# Mutating a helical minibinder against a BsuPI domain protein

The target was a bacterial protein containing an intracellular proteinase inhibitor BsuPI domain: MRDPIRLGLFLAALLLAGTTYPAFAEITLTSDKPVYVTGEIVHLTAHNAGPADEEFVSSPVFVIFNTDTDECVWGCAGLPVLTPFVAGETVTMDWDTGFVPDEPGNYAVGLAVSGSPTTTYTLIAGVGSIPTAWGTLKARYHKRAE

The starting binder had 68 residues: QKYKKLKGKNLEFAIKIAKPYYKKLKKELGIKISFEKFLDIFYEAYKEYPNDPNEMLEKIVESILEAQ

Predicted complex (target, then binder):
Amino acid sequence: MRDPIRLGLFLAALLLAGTTYPAFAEITLTSDKPVYVTGEIVHLTAHNAGPADEEFVSSPVFVIFNTDTDECVWGCAGLPVLTPFVAGETVTMDWDTGFVPDEPGNYAVGLAVSGSPTTTYTLIAGVGSIPTAWGTLKARYHKRAE
Amino acid sequence: QKYKKLKGKNLEFAIKIAKPYYKKLKKELGIKISFEKFLDIFYEAYKEYPNDPNEMLEKIVESILEAQ
């Protein structure tokens, strides 16, 4: 290649071809802290930073495992509902640890998407002085069941 | 009858997702309904609130109170 213009166009094409990748979604998944006491709420956040859109393949879109027992505790037997997870979108779920499961241990959270990121949290036994949504619900049930 | 037909995904749902809720509600609230009835209630609430477990639970307990 002795033509500098054609060499320049060839090198630019190589750089563009060498930098073009299949469009992927960069998906993040976080909990608001790494350790919880039973009765606290795990605030889960998933974000699609793009550039690609994705799709949740089942519902619920959050999946939770107890990694100590290898048991799914949420979302593993999902409904076959497809939900867009578009670039720039954020989805959240509040997970009450005072209810089911309230067992101390290590948990992993994923999403109902291919190649899902994972985050983990640890649940520590509570001392029972923290007001919980479950405690409130129990009190309402007993009043009405009487 | 429903347990006799529970295979694959439906059995996994019943055992892994719904049954722990039933056990806890039975232990802590003393609910009187059968697991078969509970499973119908749970499934409807799960469909209604798939991303809000707290609202799902409130719906479940309300439905149990109406059924008892």

The binder's three helices met a largely nonpolar site. On the target, W74, M93 and W95 came from strands, while loops supplied S59 to V61, G75 to L79, F99 and V100. A target helix added W134, L137, K138, R140, Y141 and R144. All structures here were modelled, and every gain, loss or lack of change was a computed estimate rather than a measurement.

Each round mutated the incumbent, meaning the best design up to that point, and was compared with it. Mutations always refer to the binder.

## Round 1: Y21D/I31S

Y21, in helix 1, rested against the target's V100, and I31, in the following loop, against the target's Y141. The pair was predicted to be severely damaging. No reliable binding pose emerged, probably because small polar side chains were poor substitutes at these nonpolar contacts.

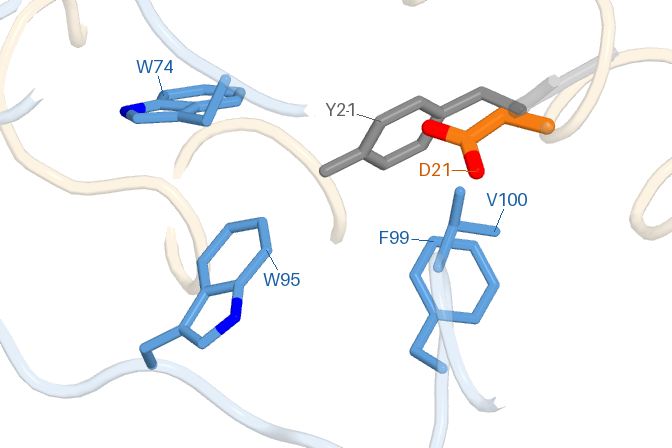
Y21D laid onto the earlier design's pose near target W74, W95, F99 and V100, with the old side chain gray, the new one orange and target residues blue. Each close-up shows one of several predicted models, with close polar atoms joined by dashes; the text follows the consensus of the predictions, so the two can differ.

## Round 2: E28Q/Y46A/E58N

E28 in helix 1 hydrogen-bonded to target W134 and formed a salt bridge with K138. Y46 in helix 2 lay on target P60 and W74, while E58 in helix 3 touched target L137 and paired with R140. This set was computed to be strongly unfavorable, and the binder could not be placed with confidence. Removing an aromatic ring and the salt-bridging charges together left the cause unresolved.

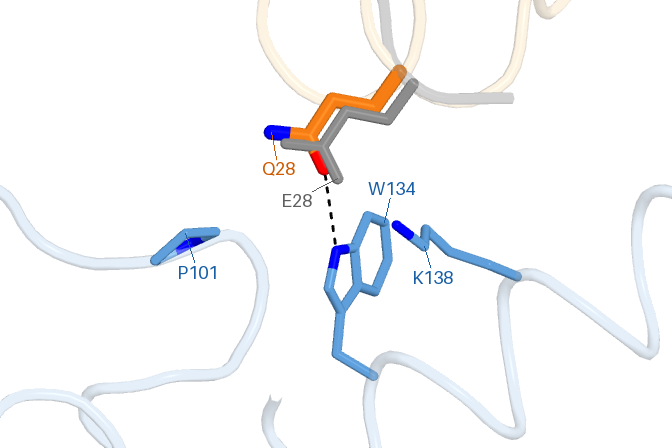
E28Q beside target P101, W134 and K138.

## Round 3: P50S/L57I

P50, in the loop before helix 3, touched target S59 and P60. L57, within that helix, reached target F99, W134 and L137. The mutations were predicted to be tolerated, with no clear gain, so the incumbent stayed. S50 kept the proline's contacts and hydrogen-bonded to S59, whereas I57 retained only F99. A small gain may have offset a small loss.

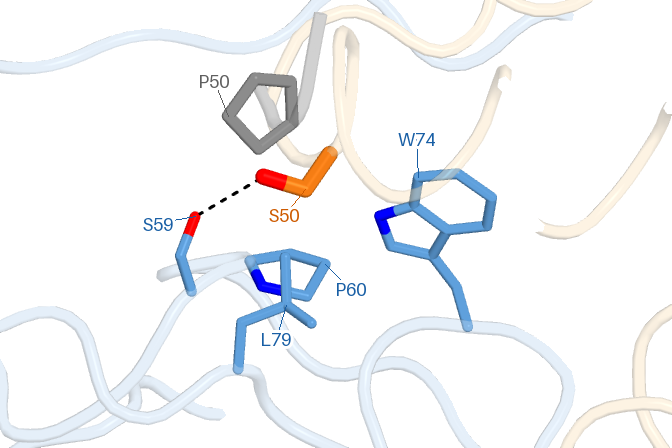
P50S with target S59, P60, W74 and L79.

## Round 4: I17E/L65V

I17 in helix 1 leaned on target W74, and L65 in helix 3 on target Y141, R144 and A145. The combination was computed to be favorable and became the incumbent.

E17 still touched W74, but also contacted C76 and hydrogen-bonded to the target backbone at G75, C76 and A77. A carboxylate can accept hydrogen bonds from a loop's exposed amides, which isoleucine cannot. V65 kept Y141 and R144, although the binder's E62 lost its salt bridge to R144. The new backbone bonds were the likeliest source of the gain, but neither mutation was tried alone.

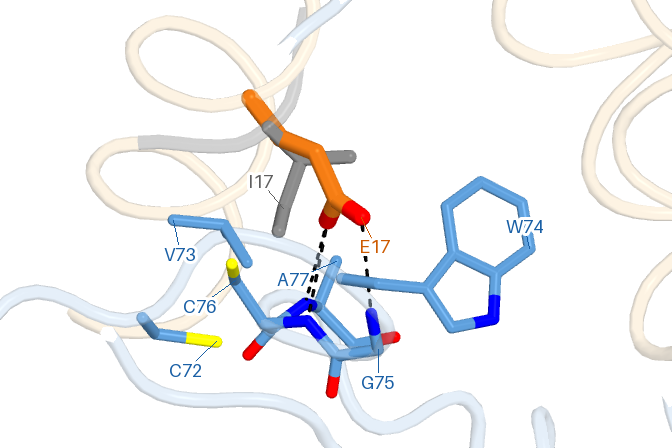
I17E along the target stretch from C72 to A77.

## Round 5: Y46D/L57Q

Y46 now covered target P60, W74 and L79, and L57 sat against target F99, W134 and L137. The prediction was heavily damaging, with no dependable pose. Both mutations put polar groups against nonpolar surfaces, where shedding water was presumably too costly.

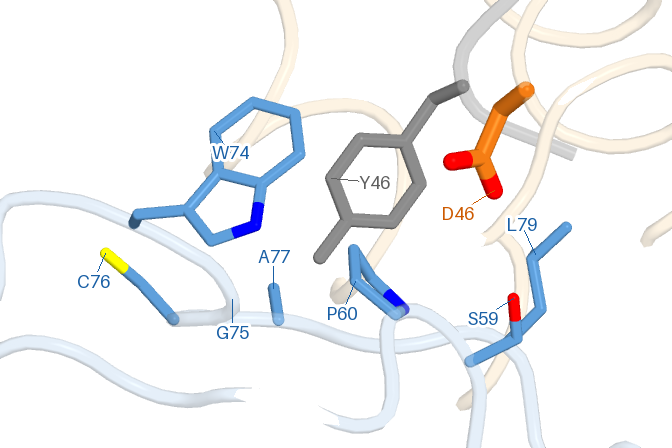
Y46D near target P60, W74, A77 and L79.

## Round 6: A14F/E28D/K47A

A14 in helix 1 had no consistent target contact. E28 engaged target W134 and K138, and K47 in helix 2 lay against target L79. Together the mutations were predicted to be advantageous, and all three were carried forward.

F14 reached target A77. The shorter D28 kept its hydrogen bond and packing with W134 but gave up the K138 salt bridge, and A47 only grazed L79. Added nonpolar coverage from F14 was a plausible explanation, and the salt bridge appeared dispensable.

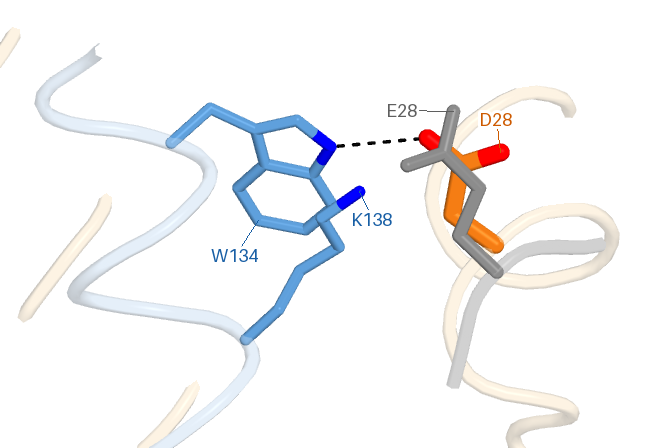
E28D next to target W134 and K138.

## Round 7: F13M/Y43M

F13 in helix 1 covered target C76 and A77, and Y43 in helix 2 met target L79. The double methionine variant was computed to be highly unfavorable. M13 kept both neighbors, but M43 had no lasting hold on the target. Elsewhere, the binder's N10 lost a backbone hydrogen bond to target G78, and its Y21 and L25 left target F99. Losing the Y43 ring may have unsettled the fit.

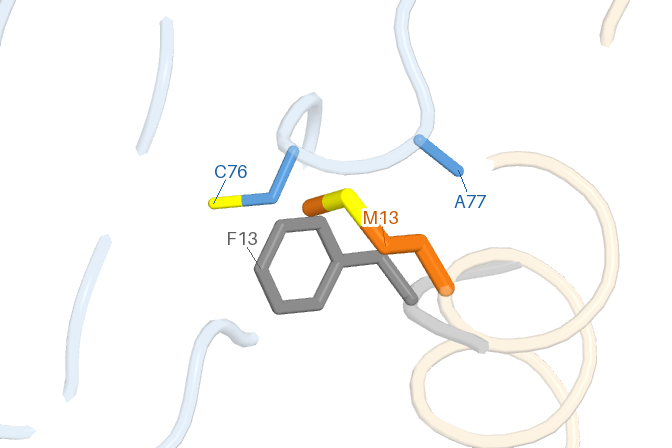
F13M against target C76 and A77.

## Round 8: F13N/L29N/P50S

F13 lay on target C76 and A77, L29 at the end of helix 1 on target W134, K138 and Y141, and P50 on target S59 and P60. The computed effect was about neutral, leaving the incumbent in place.

Each new side chain found a hydrogen bond on the target: N13 to the C76 backbone, N29 to the T132 backbone and S50 to S59. These may have compensated for reduced nonpolar packing and for the binder's D28 letting go of W134.

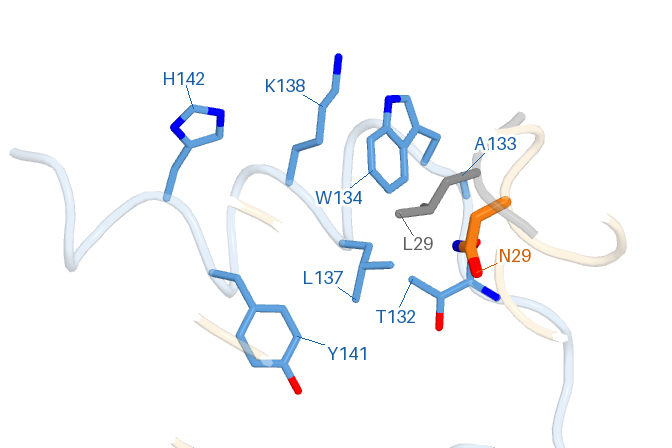
L29N among target T132, W134, L137, K138 and Y141.

## Round 9: F13L/P20L

F13 contacted target C76 and A77, while P20, also in helix 1, made no regular contact. This pair was computed to be unfavorable. L13 preserved the old contacts and L20 gained target E71, V73 and P101, but the binder's Y21, K24 and L25 all came off target F99. The new patch may have been bought by shifting helix 1 away from a more useful one.

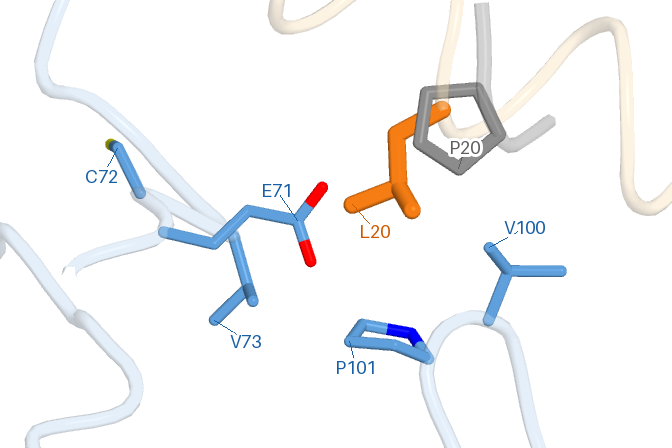
L20 from the P20L mutation near target E71, V73 and P101.

## Round 10: Y21L/Q68D

Y21 spanned target F99 and V100, and the C-terminal Q68 hydrogen-bonded to target Y141. Changing both was predicted to be very damaging. L21 touched V100 and W134 but missed F99, as did the binder's K24 and L25. D68 no longer held the target. Either the loosened helix or the missing terminal bond could have contributed.

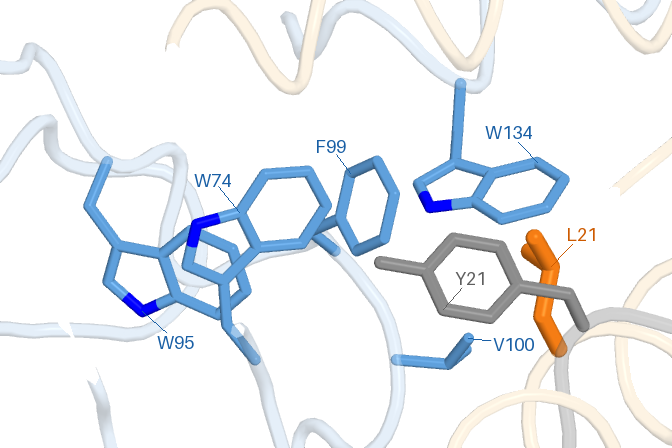
Y21L with target W74, W95, F99, V100 and W134.

## Round 11: L25I/P50S

L25 in helix 1 bridged target F99 and W134, and P50 rested on target S59 and P60. The result was computed to be unfavorable. I25 reached only W134, S50 again bonded to S59, and the binder's N10 and Y46 lost hydrogen bonds to the target backbone. Since P50S had appeared in two neutral variants, the β-branched isoleucine was the likelier cause.

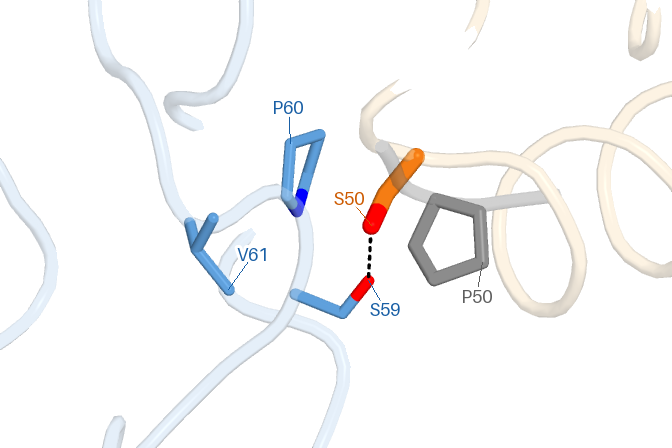
P50S beside target S59, P60 and V61.

## Round 12: F13I/Y21I/N51E

F13 touched target C76 and A77, and Y21 target F99 and V100. N51, in the loop before helix 3, hydrogen-bonded to the backbone of target V61. The trio was predicted to be damaging. Both isoleucines kept the old partners, and E51 kept the backbone bond while adding a hydrogen bond to target S59. Apart from the binder's L25 leaving F99, the contacts offered little explanation.

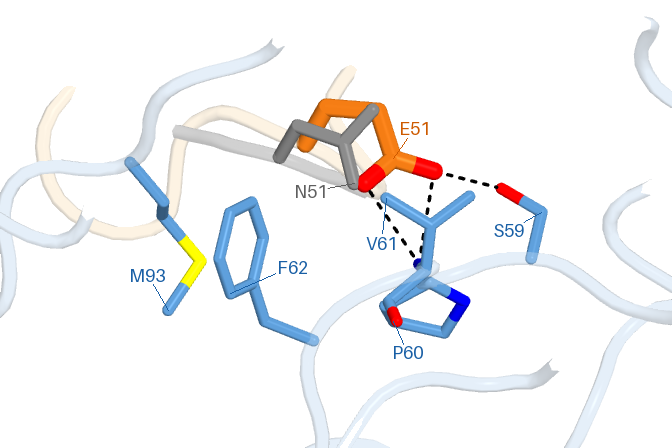
N51E near target S59, P60, V61, F62 and M93.

## Round 13: F14I/E17M/Y21S

F14 sat on target A77, E17 bonded to the target backbone from G75 to A77, and Y21 covered target F99 and V100. These mutations were computed to be unfavorable. I14 still met A77 and M17 still met target W74, but the backbone bonds were gone and S21 only brushed V100. Methionine's inability to replace the carboxylate and serine's small size probably both mattered.

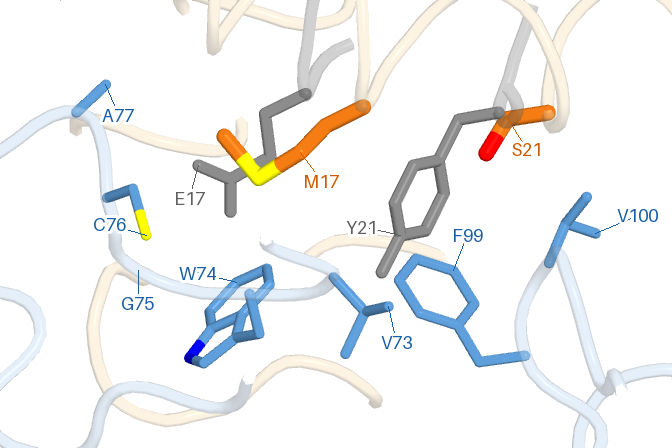
E17M and Y21S with target W74, G75, C76, A77, F99 and V100.

## Round 14: F13N/Y49F/P53Y

F13 lay against target C76 and A77, and the loop residue Y49 skimmed target W74. P53, at the start of helix 3, nestled against target W74, M93 and W95. The set was predicted to be tolerated but did not displace the incumbent.

N13 again bonded to the C76 backbone, F49 had no persistent contact, and Y53 kept the proline's partners while adding target D96. Those additions may have balanced the backbone hydrogen bonds lost by the binder's N10 and Y46.

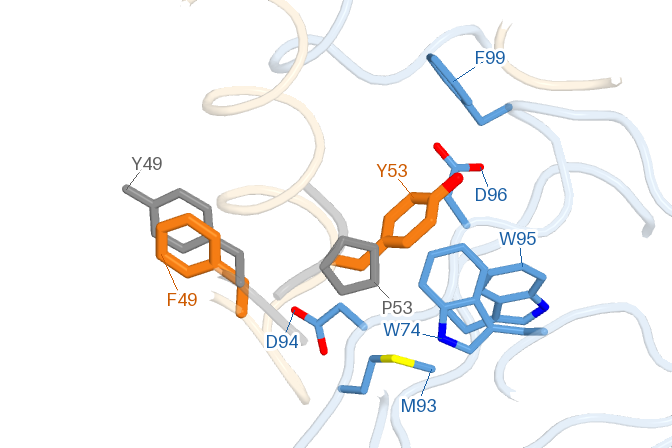
P53Y and Y49F near target W74, M93, W95 and D96.

## Round 15: E17D/L29F

E17 touched target W74 and bonded to the G75 to A77 backbone, while L29 met target W134, K138 and Y141. A damaging effect was predicted. D17 still bonded to C76 and A77 but lost G75 and W74. F29 added target L137, yet helix 1 withdrew from target F99. The shorter acid, the bulkier ring or both may have displaced the helix.

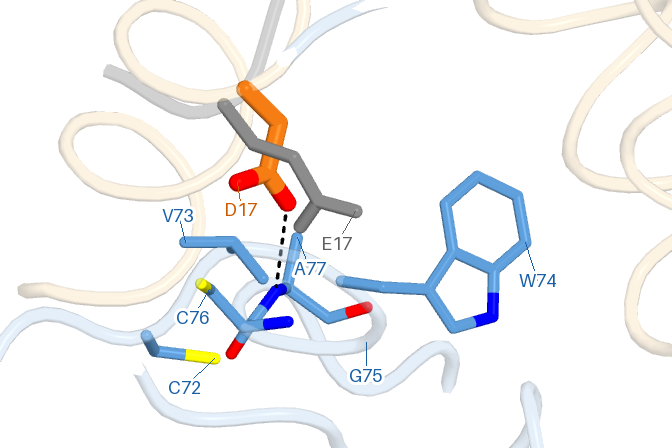
E17D along target C72 to A77.

## Round 16: K24P/L25M/V61M

In helix 1, K24 touched target F99, and L25 target F99 and W134. The binder's V61, in helix 3, lay on target L137 and Y141. The variant was computed to be unfavorable. M61 kept its partners, but P24 and M25 touched only W134, from which the binder's D28 detached. Proline lacks the amide hydrogen needed within a helix, so local distortion was a reasonable suspect.

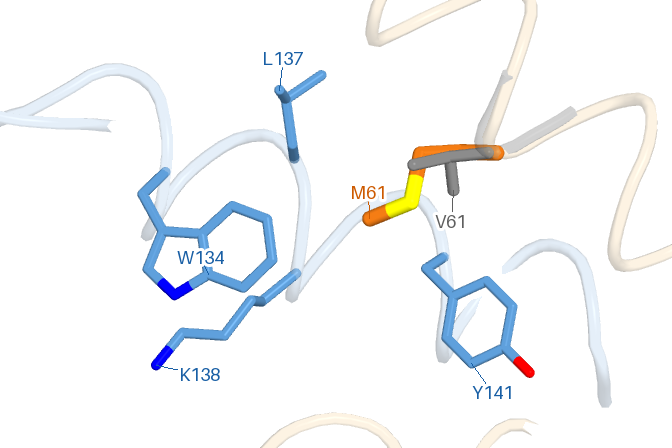
V61M beside target W134, L137, K138 and Y141.

## The best design

The round 6 design, carrying A14F/I17E/E28D/K47A/L65V, finished on top. It was computed to be far more favorable than the start, with a confidently modelled interface.

Its sequence was: QKYKKLKGKNLEFFIKEAKPYYKKLKKDLGIKISFEKFLDIFYEAYAEYPNDPNEMLEKIVESIVEAQ

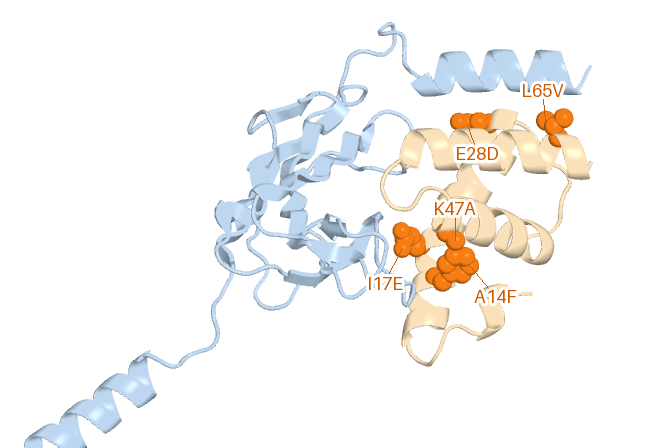
The whole final complex, with the target pale blue, the binder pale orange and side chains that differ from the start as orange spheres.

## What this target wants

The predictions favored nonpolar coverage combined with hydrogen bonds to the target's G75 to G78 backbone. Glutamate at binder position 17 suited that loop, supported by N10 and Y46, with F14 over target A77. Variants with aspartate or methionine at 17 fared worse.

The favored packing used the binder's Y21 and L25 on target F99, and its Y43 and Y46 around target L79. Every variant replacing one of these lost ground, though always alongside other mutations. In helix 3, the binder's P53, L57, V61 and V65 provided nonpolar contacts running from target W74 to Y141.

Neutral variants suggested room for asparagine at binder positions 13 and 29 and serine at 50, each with a hydrogen-bond partner, as well as tyrosine at 53 and isoleucine at 57. The predictions argued against small or acidic residues at 21 and 46, glutamine at 57, proline at 24, and new contacts gained by pulling helix 1 off the target's F99.